Q: A phenylalanine on one strand of the bacterial ribosome maturation factor RimM lies against two helices of a 72-residue minibinder. How should I judge replacements in that binder?

The RimM target sequence is: MRKEFLLIGKIVNTHGIKGKIRVIPYADSTESFRVGGEVFLKQKSGPLRLYHLRGIKSHKKFYILSLAEIDHINEAETLIGADIYIKKSSLPPLNKESEYYWYQVLGLKVCLKNAEKCLGKIKYVFNTGSNDIFVVHNKKEKKEYLIPSIEDVIEKFDWTHGVLWIKPMPGLLE

The starting binder is: SLLDNYNPIDPSDEVLDEVVRTVEKRFGIKVKEKFIELTKNFIRHWIVNLGYPIEEVLKLVYKFVKVLNKLQ

Structure prediction before any mutation:
Amino acid sequence: MRKEFLLIGKIVNTHGIKGKIRVIPYADSTESFRVGGEVFLKQKSGPLRLYHLRGIKSHKKFYILSLAEIDHINEAETLIGADIYIKKSSLPPLNKESEYYWYQVLGLKVCLKNAEKCLGKIKYVFNTGSNDIFVVHNKKEKKEYLIPSIEDVIEKFDWTHGVLWIKPMPGLLE
Amino acid sequence: SLLDNYNPIDPSDEVLDEVVRTVEKRFGIKVKEKFIELTKNFIRHWIVNLGYPIEEVLKLVYKFVKVLNKLQ
Repeated sequence: MRKEFLLIGKIVNTHGIKGKIRVIPYADSTESFRVGGEVFLKQKSGPLRLYHLRGIKSHKKFYILSLAEIDHINEAETLIGADIYIKKSSLPPLNKESEYYWYQVLGLKVCLKNAEKCLGKIKYVFNTGSNDIFVVHNKKEKKEYLIPSIEDVIEKFDWTHGVLWIKPMPGLLE
Repeated sequence: SLLDNYNPIDPSDEVLDEVVRTVEKRFGIKVKEKFIELTKNFIRHWIVNLGYPIEEVLKLVYKFVKVLNKLQ
């Protein structure tokens, strides 16, 4: 149902009187917000609605978006709280083997190679500007692990089996 | 308090600052000045995007700050 769509942000407020909107982006999403591209908005009730990105600017901790279909604050106000999606097929291909889009790592099972212990599945990815941090949810323990995506921690991405193998690092497993 | 009554779609800077201060006091940890804005962005994601209750956010923020301190 939403397998072909990727959540990339949330509308949190209007900006100005000409229909611009303030958006909190999900993850490393600048490449996801492409001018002239299609964006799909989902309000709490109702269908996905297609819009076209006319402009984007960084402003403090959020982006300011201009949508081709929205020219007035009254229209923009109705969009507050909506989720923003794109089609996965609109993402550019990755050029390096060490690169991934964070949707590719969501749901991977994270396991300690030496101990054959699994911590859970990647539920969320947060970028620090320098590194991604995988938020791993352990359903049985009802516990979150925060795993930095750095060479000292990452052993191997096993895409075939859906497993991320990691090396233990002091303090990560508490 | 601010943590009991806030806008979960757009928590204010004051709410985010209060989360940071609460984490520092409760867990005896310091958030370095260079990481304050990054930590507030992390808090915002958990409240806005994932809808977690504040008590869970406090625990996760503590873990996040510990990870940041190790990445130096």

A: Compare each candidate with the reference, meaning the best design so far. The structures are modelled and the binding effects predicted from them, so nothing here is measured.

Q: Lys63, on binder helix 3, hydrogen-bonds to the backbone of target Glu144 and rests on Leu146. Is threonine in place of Lys63 a downgrade from the start?

A: Yes, a predicted downgrade. The candidate has no reliable placement on RimM, so there are no contacts to explain why.

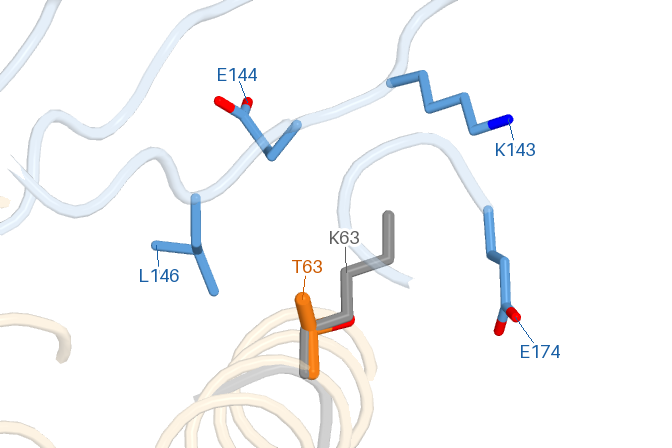
Threonine (orange) in place of Lys63 (gray), laid onto the reference pose, with target Lys143, Glu144 and Leu146 in blue. The close-ups each come from a single predicted structure, whose polar contacts are dashed; the text counts only contacts that most of the models share.

Q: Asn49, on binder helix 2, touches target Tyr26 and makes a backbone hydrogen bond to it. Does phenylalanine in place of Asn49 improve binding?

A: Yes, by a large predicted margin, and this becomes the reference. The ring reaches target Leu7, Gly9, Lys10, Ile24, Pro25 and Tyr26. Covering that largely nonpolar patch probably outweighs losing the hydrogen bond and some packing elsewhere.

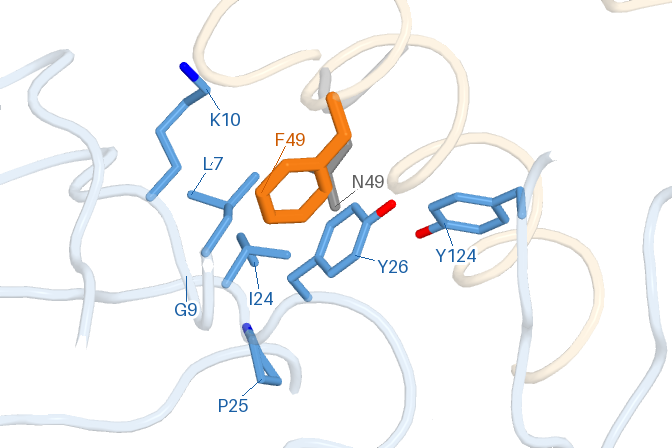
Phenylalanine in place of Asn49, near target Gly9, Lys10, Ile24, Pro25 and Tyr26.

Q: Phe64, on binder helix 3, sits against target Phe126, Ile133 and Leu146. Isoleucine in place of Phe64: keep or toss?

A: Toss; predicted binding worsens sharply, and no dependable pose emerges. Isoleucine is hydrophobic too, so the site seems to need the ring's size and shape.

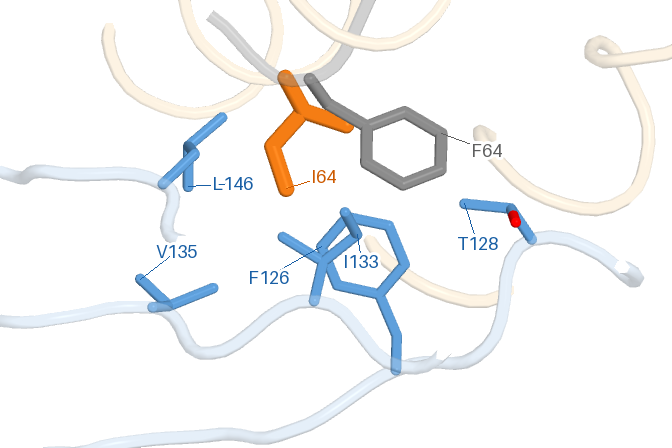
Isoleucine in place of Phe64, near target Phe126, Ile133 and Leu146.

Q: His45, on binder helix 2, touches target Ile24, Tyr124 and Phe126, hydrogen-bonding to the tyrosine. Summarise the consequence of serine in place of His45.

A: Essentially unaltered predicted binding, so histidine stays. Serine only touches target Tyr124, but binder Phe42 and Trp46 gain packing, which may compensate.

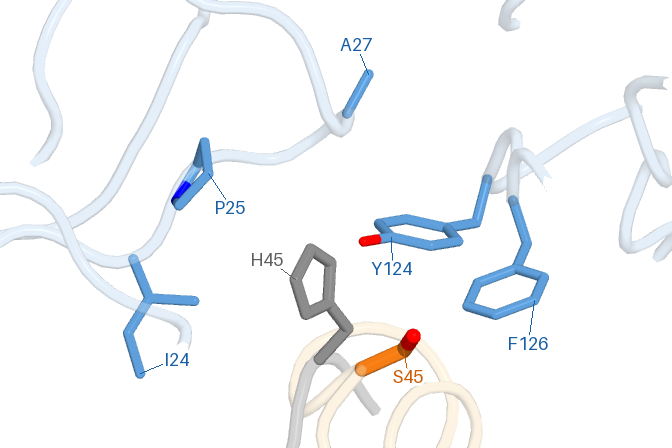
Serine in place of His45, near target Ile24, Tyr124 and Phe126.

Q: Lys70, on binder helix 3, hydrogen-bonds to the backbone of target Pro170. In which direction does tyrosine in place of Lys70 push binding?

A: Upward in the predictions, and Tyr70 joins Phe49 in the reference. It lies against target Leu172, while binder Leu71 regains target Ile150 and binder Asp10 hydrogen-bonds to target Asn13. These nonpolar target loops plausibly suit a ring better than a charge.

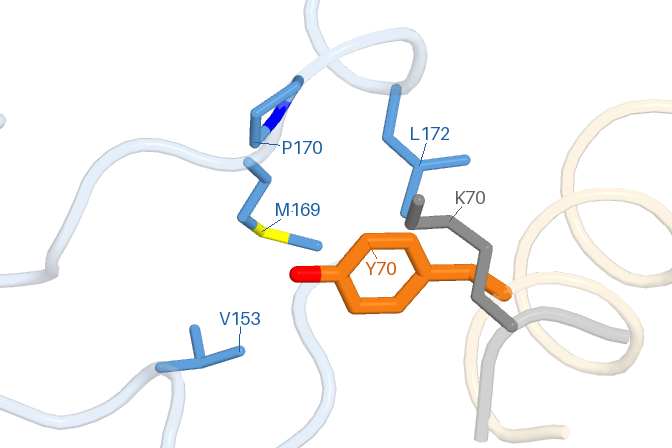
Tyrosine in place of Lys70, near target Pro170 and Leu172.

Q: Binder Phe49 covers target Gly9, Lys10 and Ile24 through Tyr26. Quick check on proline in place of Phe49: gain, loss or wash?

A: A predicted loss. Proline finds no lasting contact with RimM, and the binder shifts position. Losing the ring probably costs packing, and proline may also strain the helix.

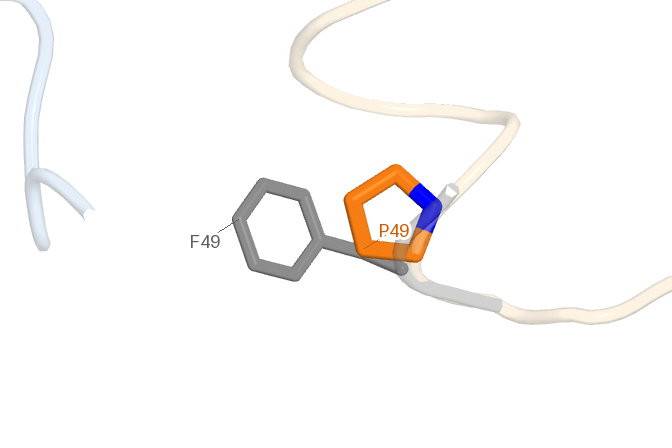
Proline in place of Phe49, with the reference binder laid onto the candidate's pose.

Q: Is threonine in place of Phe49, over that same patch, a downgrade from the reference?

A: Yes, binding is expected to weaken. Threonine reaches only target Tyr26, which binder Leu50 now touches too. It is probably too short to cover the rest.

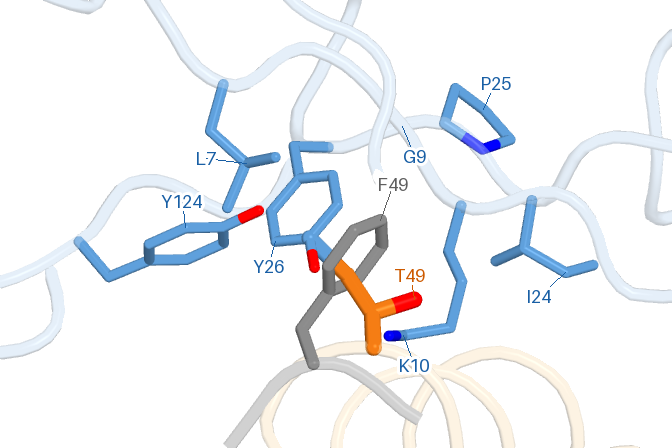
Threonine in place of Phe49, near target Lys10, Ile24 and Tyr26.

Q: Binder Lys63 still meets the target's Glu144 backbone and Leu146. Does alanine in place of Lys63 improve binding?

A: No, it makes predicted binding far worse. Alanine keeps the contact with target Leu146 and lacks the hydrogen bond, but the contacts alone don't account for so large a drop.

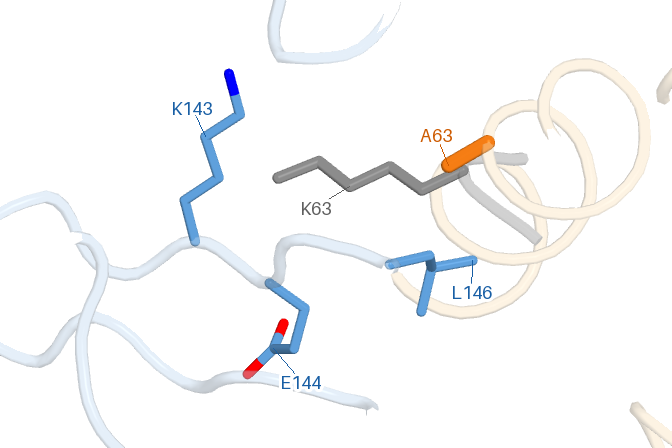
Alanine in place of Lys63, near target Lys143, Glu144 and Leu146.

Q: Binder Tyr70 leans on target Leu172. Phenylalanine in place of Tyr70: keep or toss?

A: Either; computed binding is about the same, and the reference retains tyrosine. Phenylalanine touches target Pro148 and Val153 as well as Leu172. The ring seems to be the useful part, with the hydroxyl optional.

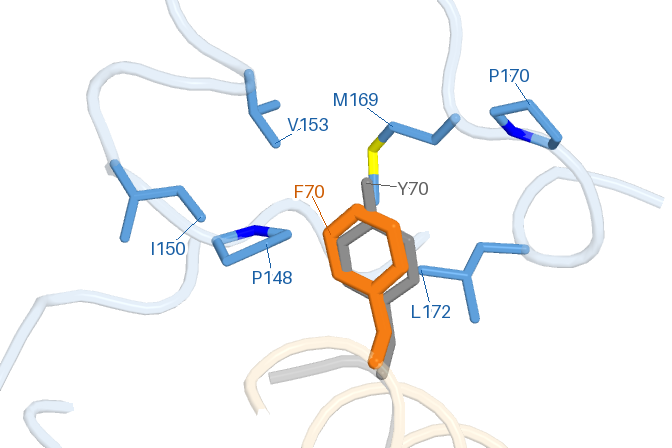
Phenylalanine in place of Tyr70, near target Pro148, Val153 and Leu172.

Q: Leu38, on binder helix 2, contacts target Phe126 and Thr128. What is the consequence of tryptophan in place of Leu38?

A: Reduced predicted binding. Tryptophan stays against target Thr128 and hydrogen-bonds to its backbone, but loses Phe126. The new bond apparently doesn't repay the lost nonpolar contact.

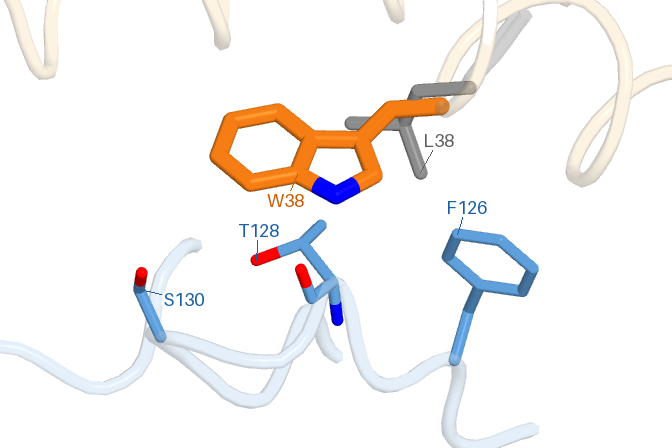
Tryptophan in place of Leu38, near target Phe126, Thr128 and Ser130.

Q: Phe42, on binder helix 2, also meets target Phe126. Which way does tyrosine in place of Phe42 push binding?

A: Steeply downward, by prediction. The ring still touches target Phe126, but binder Leu38 loses that residue and binder Trp46 loses target Val135. The hydroxyl may be hard to accommodate in this nonpolar cluster, disturbing its neighbours.

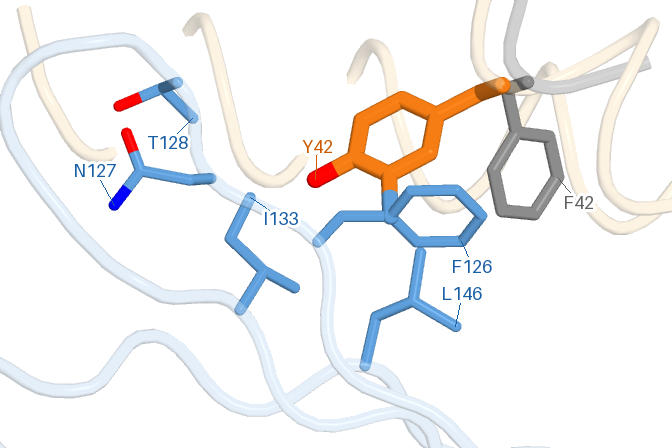
Tyrosine in place of Phe42, near target Phe126, Ile133 and Leu146.

Q: Binder Phe64 has target Phe126, Ile133 and Leu146 around it. Glutamate in place of Phe64: gain, loss or wash?

A: A large predicted loss, with no trustworthy bound arrangement. The replacement removes the ring and would put a charge among hydrophobic side chains, both probably costly.

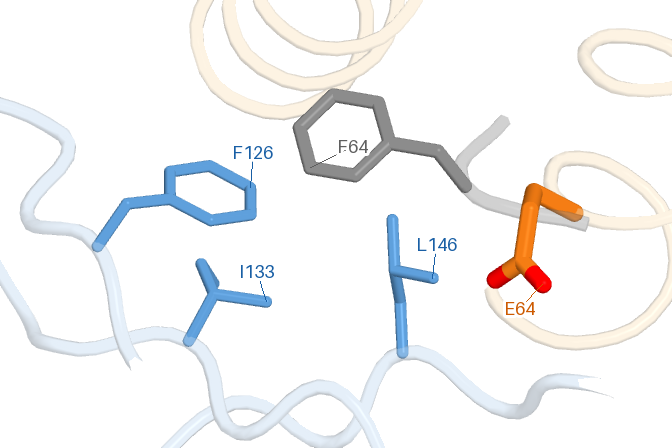
Glutamate in place of Phe64, near target Phe126, Ile133 and Leu146.

Q: Back at binder Leu38, beside target Phe126 and Thr128, should histidine in place of Leu38 count as a downgrade?

A: Yes, a severe one in the predictions. Like tryptophan, histidine bonds to the target's Thr128 backbone and gives up Phe126. That again suggests leucine's nonpolar fit is worth more than the hydrogen bond.

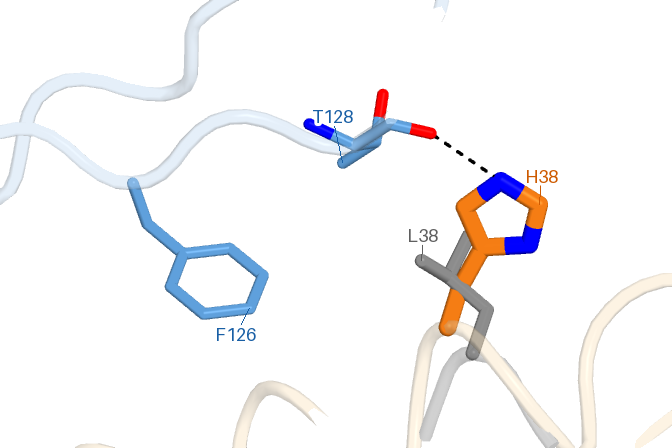
Histidine in place of Leu38, near target Phe126 and Thr128.

Q: Trp46, on binder helix 2, lies against target Tyr124 and Val135. Does methionine in place of Trp46 improve binding?

A: Yes, predicted binding improves greatly, and Met46 enters the reference. It keeps both partners, while binder Phe42, His45 and Asp10 gain packing against target Leu146, Tyr124 and Val12, respectively. A slimmer, flexible side chain may let the helix settle more snugly.

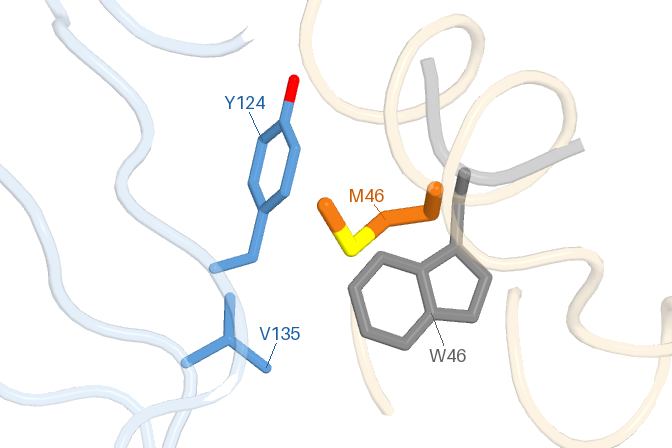
Methionine in place of Trp46, near target Tyr124 and Val135.

Q: In this reference, binder Lys63 keeps its bond to the target's Glu144 backbone and its contact with Leu146. Summarise the effect of aspartate in place of Lys63.

A: Roughly unaltered predicted binding, so lysine stays. Aspartate touches target Leu146 without the hydrogen bond, and binder Tyr70 picks up target Met169. The contacts don't explain why it fares better than threonine or alanine, though those are compared with earlier references.

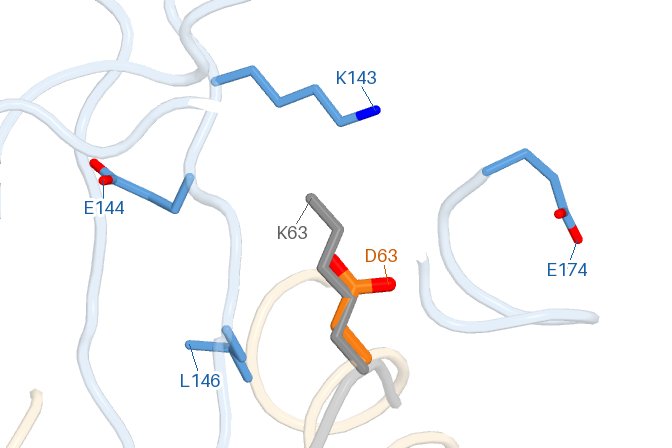
Aspartate in place of Lys63, near target Lys143, Glu144 and Leu146.

Q: Which design comes out best overall?

A: The one with methionine in place of Trp46, phenylalanine in place of Asn49 and tyrosine in place of Lys70. Its interface is confidently modelled, and it is predicted to bind far better than the start.

Its sequence is: SLLDNYNPIDPSDEVLDEVVRTVEKRFGIKVKEKFIELTKNFIRHMIVFLGYPIEEVLKLVYKFVKVLNYLQ

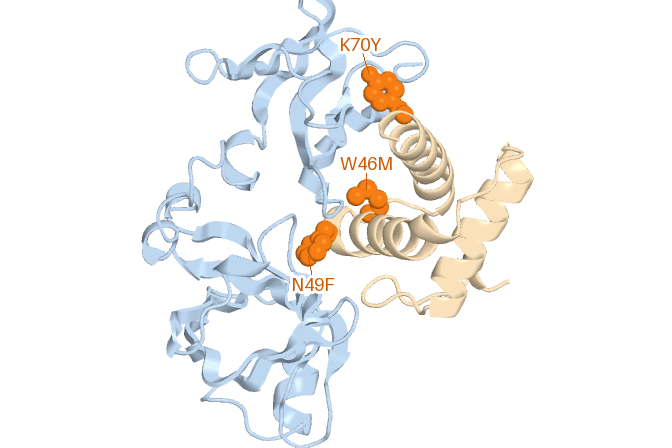
The whole final complex, with RimM pale blue, the binder pale orange, and binder Met46, Phe49 and Tyr70 as orange spheres.

Q: So what does this target want from a binder?

A: The predictions favor a closely fitted hydrophobic cluster around target Phe126, supplied by binder Leu38, Phe42 and Phe64. Around it, they favor flexible methionine at binder position 46 against target Tyr124 and Val135, phenylalanine at 49 across the target's Ile24 to Tyr26 patch, and tyrosine or phenylalanine at 70 beside target Leu172. Binder position 45 accepts histidine or serine, and 63 accepts lysine or, at least alongside Met46, aspartate.

They disfavor alanine or threonine at 63, and proline or threonine at 49. In the central cluster, they argue against isoleucine or glutamate at 64 and against rings bearing polar groups at 38 or 42, even where a new hydrogen bond forms.